Mutating a nanobody against a Fis family regulator

The target, a Fis family transcriptional regulator from Lacimicrobium (possibly one domain of it): MNRNHKKTEASLVKALTLACEEIKSWEVGFSWLTHTVDYPHFPQSLVITCVFETDENVQTMINTSQDIRLRAEITSQLKRAQLLLQNPQQHIALDSEQSCHREHQGNWRKRLEGG

The starting binder, a 126-residue nanobody: QVQLQESGGGLVQAGGSLRLSCAASGNIFDIDAMGWYRQAPGKERELVASIFILDFTYYADSVKGRFTISRDNAKNTVYLQMNSLKPEDTAVYYCAALLSGGFPAGPKHSSLWDYWGQGTQVTVSS

This is the structural model for those sequences.
């Protein structure tokens, strides 16, 4: 990772940590989030994965339109960090610990690499 | 490869203070974050505090206002100042380092950290 990529990474971490703290306060089963980036193809390669405890938590977020609220919070924090995404919805995915346990035996590094 | 060396653990009375240190050596340029975990007997390791590049910090709710993480870049050392210690803070405290970013507020799972120290025991007597 070169010096410019480290600056972008620092901005991402700061913005997404603020988003993470805000979303945790909603008490909707949200646990943590992570991002992956292939820096030669940034910003198109940015993926933000929002992890909930259960599949039901994710379904409830969708059924109550709180997934829209979550995407708006993340987009707002990125915008404040001057990280402007053309189609923010394409960069933000909802996932769960339950799905990772079922499909990858809880191995998040494998799940995040392979999709 | 990165090596982490903890120090500063010990026995202290409730209400007391301790300062833990974690010195990093080796290929440290690519470290995006360092953090402190703790593990009480029979429990899983839990994140206590983390510090990221540009000194952004994160704290577990159970320690907010009592613990402070800081870094001395000249010494490549991260500190955990622990004040107002309680018996429930008794644990082995581990330093960890994360080489690549991607885990704002720190990774939830301890298996996602790339390097670990050997741990230092903190015991808080009532």
């Amino acid at each position: 990772m070169n010096r410019n990529h480290k600056k972008t990474e620092a901005s991402l971490v700061k913005a997404l940590t603020l988003a993470c703290e805000e979303i945790k306060s909603w008490e909707v089963g949200f646990s943590w989030l992570t991002h992956t980036v292939d820096y030669p193809h940034f910003p198109q390669s940015l993926v933000i994965t929002c992890v909930f405890e259960t599949d039901e938590n994710v379904q409830t977020m969708i059924n109550t339109s709180q997934d829209i609220r979550l995407r708006a919070e993340i987009t707002s924090q990125l915008k404040r960090a001057q990280l402007l995404l053309q189609n923010p919805q394409q960069h933000i995915a909802l996932d769960s610990e339950q799905s990772c346990h079922r499909e990858h035996q809880g191995n998040w590094r494998k799940r995040l690499e392979g999709g | 490869q990165v090596q982490l060396q903890e120090s500063g653990g010990g026995l202290v009375q409730a209400g007391g203070s301790l300062r833990l240190s974690c010195a990093a050596s080796g290929n440290i340029f690519d470290i995006d974050a360092m953090g402190w975990y703790r593990q009480a007997p029979g429990k899983e390791r839990e994140l206590v505090a983390s510090i990221f590049i540009l000194d952004f910090t994160y704290y577990a709710d159970s320690v907010k206002g009592r613990f402070t993480i800081s870094r001395d870049n000249a010494k490549n050392t991260v500190y955990l100042q622990m004040n107002s210690l309680k018996p429930e803070d008794t644990a082995v405290y581990y330093c960890a380092a994360l080489l690549s970013g991607g885990f704002p507020a720190g990774p939830k799972h301890s298996s996602l950290w790339d390097y670990w120290g050997q741990g230092t025991q903190v015991t808080v007597s009532s």

The site on the target comprised a helical face from K6 to K24, a strand from S31 to T36, and a patch around W108 and R109. Numbering runs sequentially along each chain, without an antibody scheme. All structures and binding outcomes here were predicted, with no experimental measurements behind them. Each mutant was made from and compared with the reference, the best binder up to that point.

1. F56L+A105K changed a CDR2 ring that rested on target K14 and T17, and a CDR3 alanine whose backbone hydrogen-bonded to T17. The mutant was predicted to be less able to bind the target. It gave no reliable structure, so contacts could not explain the loss.

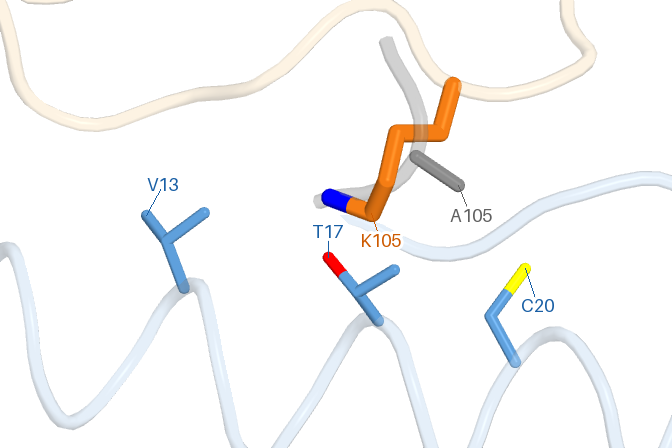
A105K beside target V13, T17 and C20, with the old side chain gray, the new one orange and target residues blue. The close-ups each come from a single predicted structure, whose polar contacts are dashed; the text follows the consensus of the predictions, so the two can differ.

2. F56G+F103L+A105H revisited both positions and replaced F103, which lay against target W32 and T34. Predicted binding was diminished. In a shifted pose, H105 reached target V13, L16, C20 and L33, but binder P104 lost much of its packing and G56 made no stable contact. The histidine may have displaced its neighbor while glycine gave up useful surface.

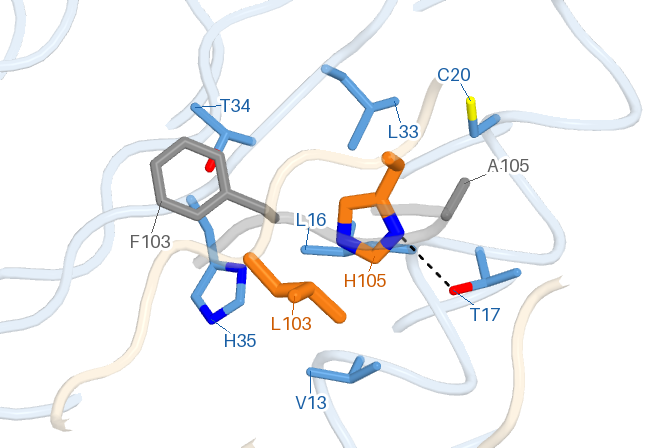
A105H and F103L with target V13, L16, T17, C20 and L33 to H35.

3. G102N+L112F replaced a glycine whose backbone bonded to target E9, T34 and H35, and a leucine lying on target W32 and R109. Against the reference, its computed binding was inferior. The pose moved, and F112 added contacts with the target's W108 and L112, but N102 kept none of the glycine's bonds. Extra nonpolar contact apparently did not make up for them.

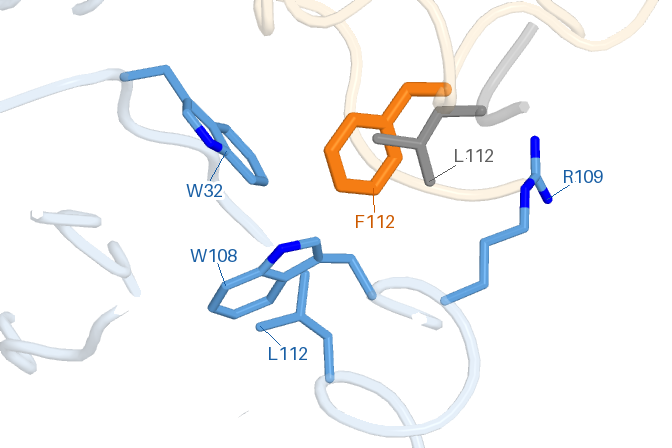
Binder L112F with the target's W32, W108, R109 and L112.

4. G101F+G102Y+L112G altered the same two residues plus G101, whose backbone bonded to target E9. By prediction, this left the binder holding the target far less tightly. No dependable pose emerged, though two rings might well crowd a loop that had approached the target with its backbone.

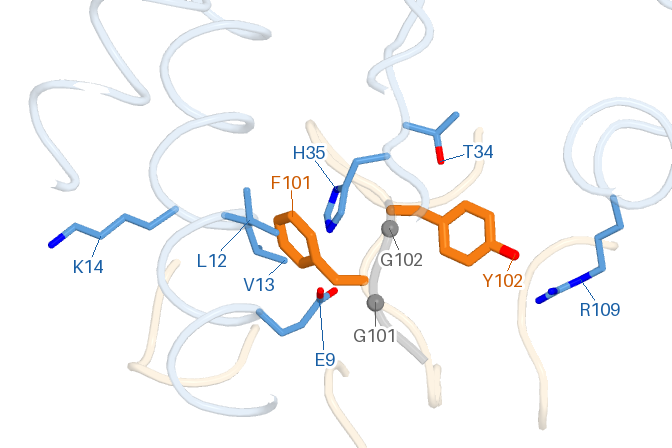
G102Y and G101F laid onto the earlier pose, near target E9, V13, T34, H35 and R109.

5. F52I+G101A+K108L changed residues touching target V13, E9 and W32, respectively. It was a predicted loss for binding. I52 still met V13, but A101 lost the E9 bond, L108 had no lasting contact, and binder G102 let go of target T34 and H35. Even a methyl group at 101 may have disturbed the loop, although it was not tested alone.

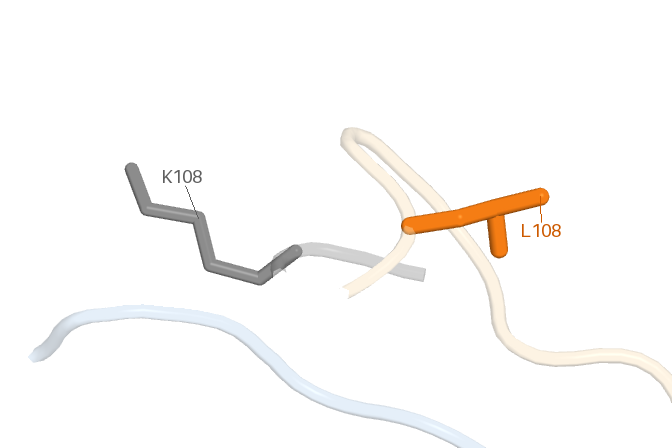
K108L, with the old binder laid onto the new pose and no target residue close enough to draw.

6. D32S+K108G removed a CDR1 aspartate that formed a salt bridge with target K6 but sat near the like-charged E9, and a lysine resting on target W32. The mutant was predicted to bind better and became the reference. Both new residues only grazed the target, but the pose shifted: binder G101 paired backbones with target V37, and F103 took over G102's bonds to T34 and H35. Less repulsion or a more pliable CDR3 could have helped.

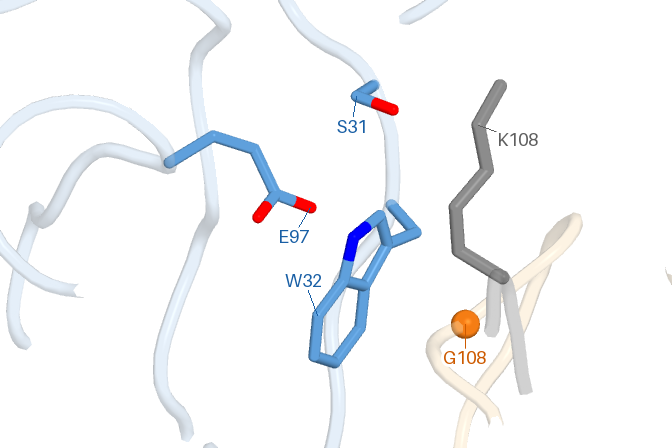
K108G near target S31, W32 and E97.

7. L98E+A105L replaced a leucine that skimmed target R109 and the alanine, which now sat against target C20 and L33 and paired backbones with L33. The mutant was expected to be far less able to bind. E98 formed a salt bridge with R109 and L105 reached target L16, yet the backbone bonds to V37 and H35 disappeared. That pairing seemed to matter more than the added side-chain contacts.

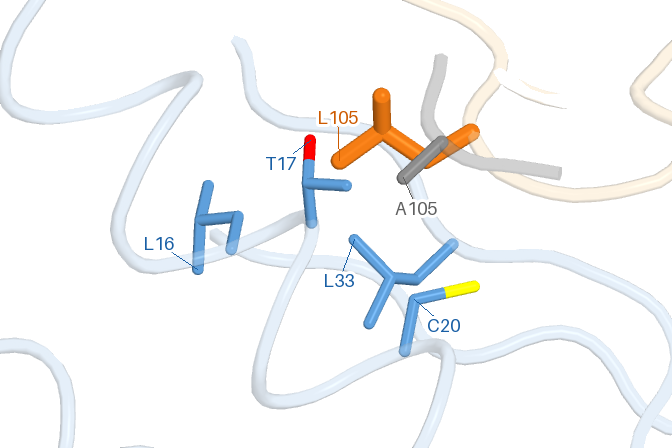
A105L with target L16, T17, C20 and L33.

8. L54D+F56L changed two CDR2 residues on the target helix, L54 against A10 and F56 against V13, K14 and T17. Modelled binding was enhanced, and both mutations were carried forward. D54 hardly met A10, L56 kept V13 and T17, and binder F103 lost its bond to target H35, so the contacts did not explain the gain. F56L had also appeared in mutant 1, which suggested that A105K or the earlier background caused that loss.

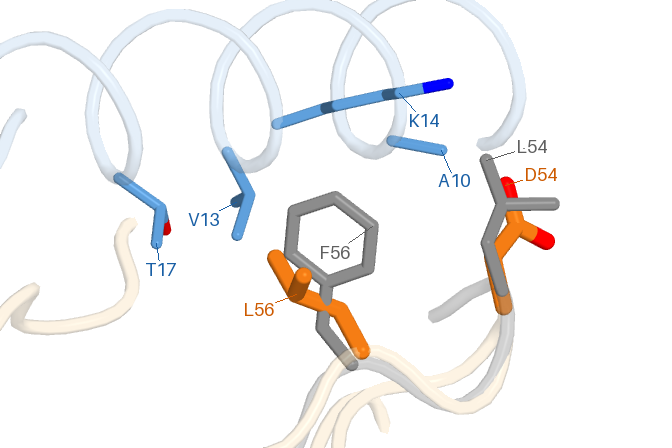
F56L and L54D beside target A10, V13, K14 and T17.

9. I53Y+A105M enlarged an isoleucine that brushed target K6 and A10, and the alanine beside target C20 and L33. Its computed binding was about level with the reference, which stayed unchanged. Y53 engaged target K6 and E9, and M105 spread onto V13, L16 and T17, while binder G102 lost its E9 bond. Flexible methionine seemed to fit, with gains and losses perhaps cancelling.

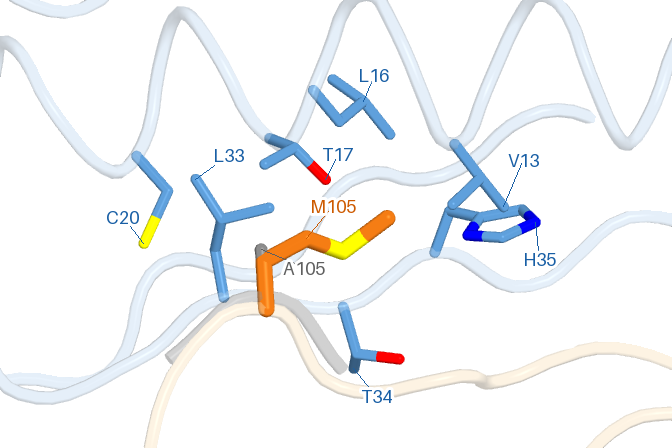
A105M among target V13, L16, T17, C20 and L33 to H35.

10. L98Q+S100N+S111G changed two residues at the fringe of target R109, along with S111, which touched target N107 and bonded to the backbone of W108. The prediction had this binder attaching much less tightly. None of the replacements made a firm contact, and binder P104 came off target W32. Losing the hydroxyl at 111 plausibly released one of the loop's anchors.

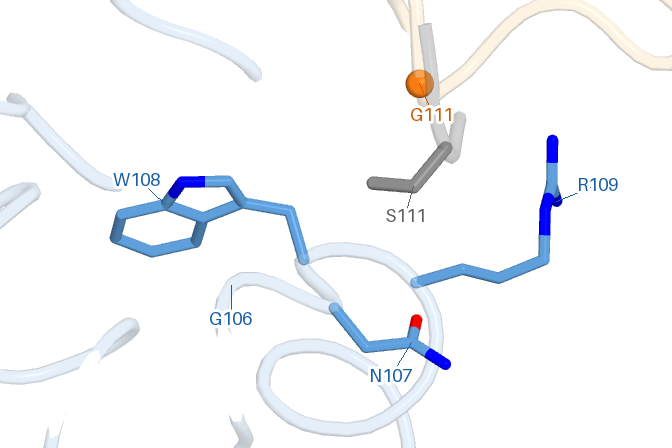
S111G beside target G106, N107, W108 and R109.

11. L56W+F103H replaced two residues that leaned on target V13, with L56 also on T17. It was a large predicted loss for binding. W56 left V13 and lay on target K14, T17 and L18, while H103 kept V13 and gained a backbone bond to T34. Binder F52 and G102 both lost contacts with target E9, so the bulky indole may have unsettled the fit along the helix.

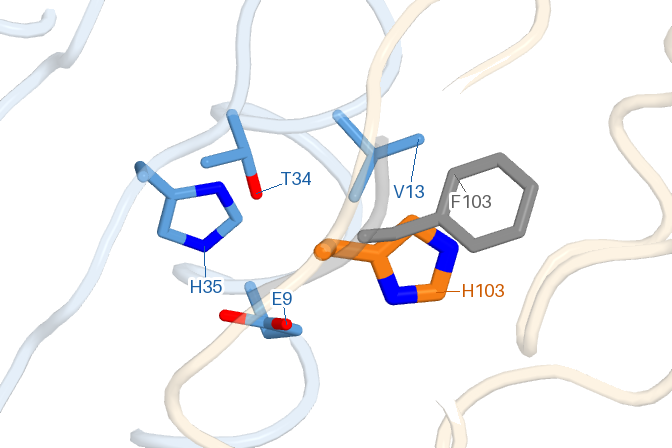
F103H with target E9, V13, T34 and H35.

12. F103L+P107S exchanged the ring on target V13 and a proline on target W32. The mutant was computed to bind far worse. S107 still met W32, but L103 made only glancing contacts and binder A105 lost its backbone pairing with target L33. Proline's rigidity may have been holding that stretch in register.

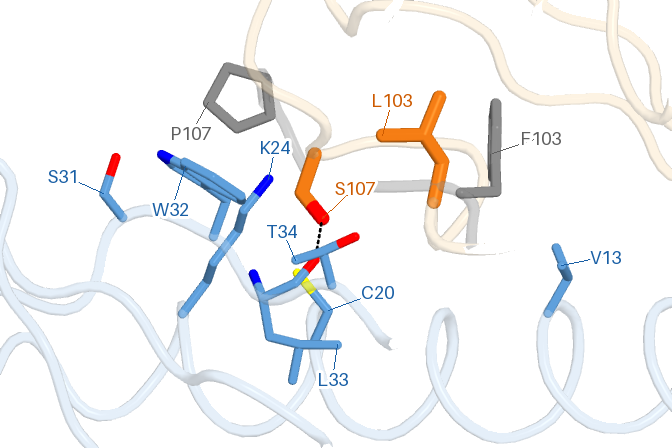
F103L and P107S with target V13, C20, K24 and S31 to T34.

13. F29Q+P107T+D114R altered a CDR1 residue that packed against and bonded to target K6, the proline on W32, and an aspartate salt-bridged to target R109. The mutant was predicted to be less able to bind. Q29 and T107 scarcely reached the target, and R114 set a positive charge against R109. Any of the three could have contributed.

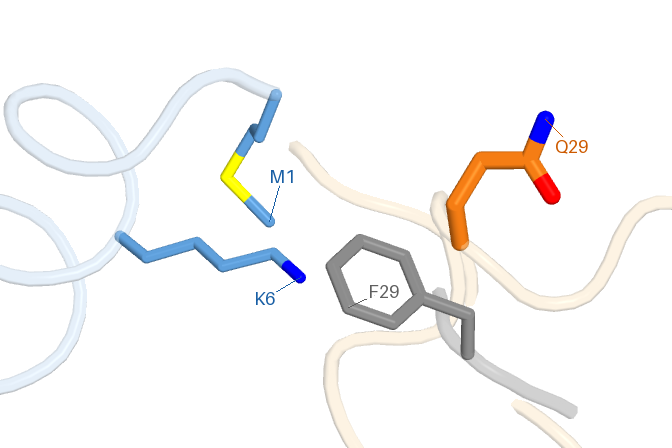
F29Q near target M1 and K6.

14. G102N+F103G+P104V rewrote three consecutive CDR3 residues that contacted target E9, V13 and W32, respectively. Predicted binding was greatly enhanced, making this the reference. N102 hydrogen-bonded to target R109, the G103 backbone bonded to T34 and H35, and binder S100 picked up E9, while V104 touched little. Shedding the ring and the proline may have let the backbone settle along the strand. G102N had been part of a loss in mutant 3, so its value probably depended on its surroundings.

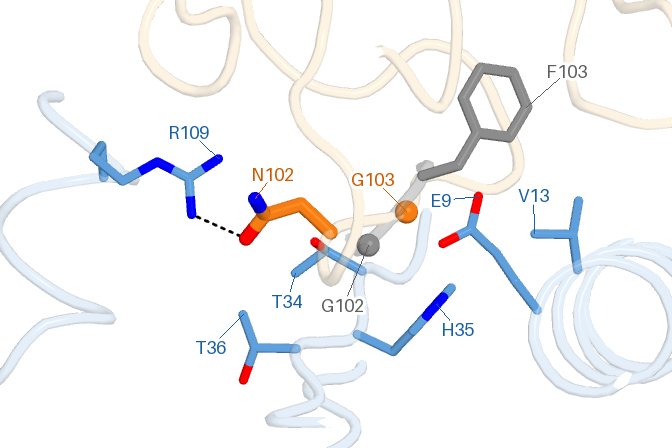
F103G and G102N with target E9, V13, T34 to T36 and R109.

15. L56N+G106Y replaced the leucine on target V13 and T17 and a binder glycine that only brushed target C20 and W32. Against the reference, its predicted binding was far inferior. N56 traded its packing for a bond to the backbone of target A10. Y106 packed extensively between helix and strand, but the bonds from binder S100, N102 and G103 to target E9, R109 and T34 vanished. Making room for tyrosine likely pulled the loop out of place.

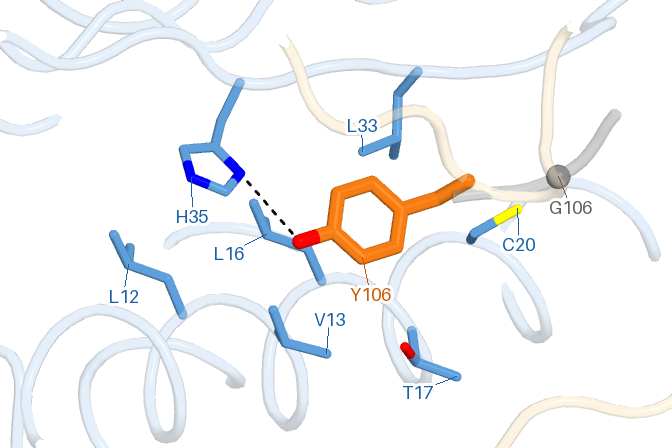
G106Y among target L12, V13, L16, T17, C20, L33 and H35.

The best design overall was mutant 14, which carried D32S+L54D+F56L+G102N+F103G+P104V+K108G. It had a confidently modelled interface and was predicted to bind far better than the start.

Its sequence: QVQLQESGGGLVQAGGSLRLSCAASGNIFDISAMGWYRQAPGKERELVASIFIDDLTYYADSVKGRFTISRDNAKNTVYLQMNSLKPEDTAVYYCAALLSGNGVAGPGHSSLWDYWGQGTQVTVSS

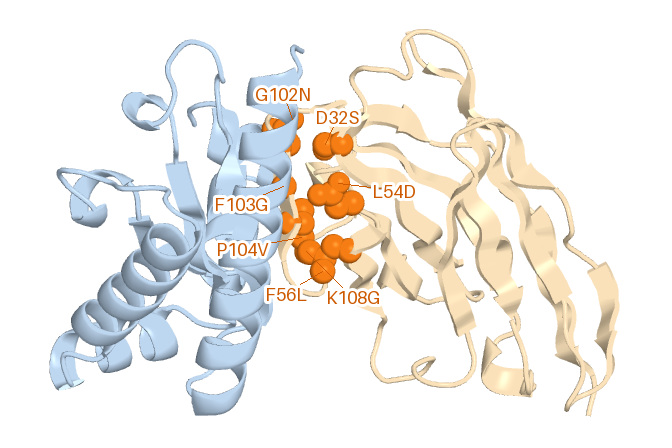
The final complex, with the target pale blue, the binder pale orange and side chains that differ from the start as orange spheres.

Above all, the predictions favored a CDR3 that laid its backbone along the target strand, with binder G101 paired to V37, G103 to T34 and H35, and A105 to L33. Small residues suited these positions, although methionine appeared tolerable at 105. Beside them, the polar S100 and N102 bonded to target E9 and R109. Further along, the rings of P107 and H109 and the nonpolar binder L112 covered the target's W32 and W108, secured by a serine at 111. On the target helix, hydrophobic F52, I53 and a medium-sized L56 covered K6, A10, V13 and T17, while the backbone of binder F29 held K6.

The predictions disfavored mutants that enlarged binder G101 or G106, replaced P107 or S111, put glycine, asparagine or tryptophan at 56, or faced target R109 with a positive charge. Because mutations always came in groups, these single-position preferences remain inferences. The broadest lesson was to avoid gaining side-chain contacts at the cost of the loop's hydrogen bonds to the target.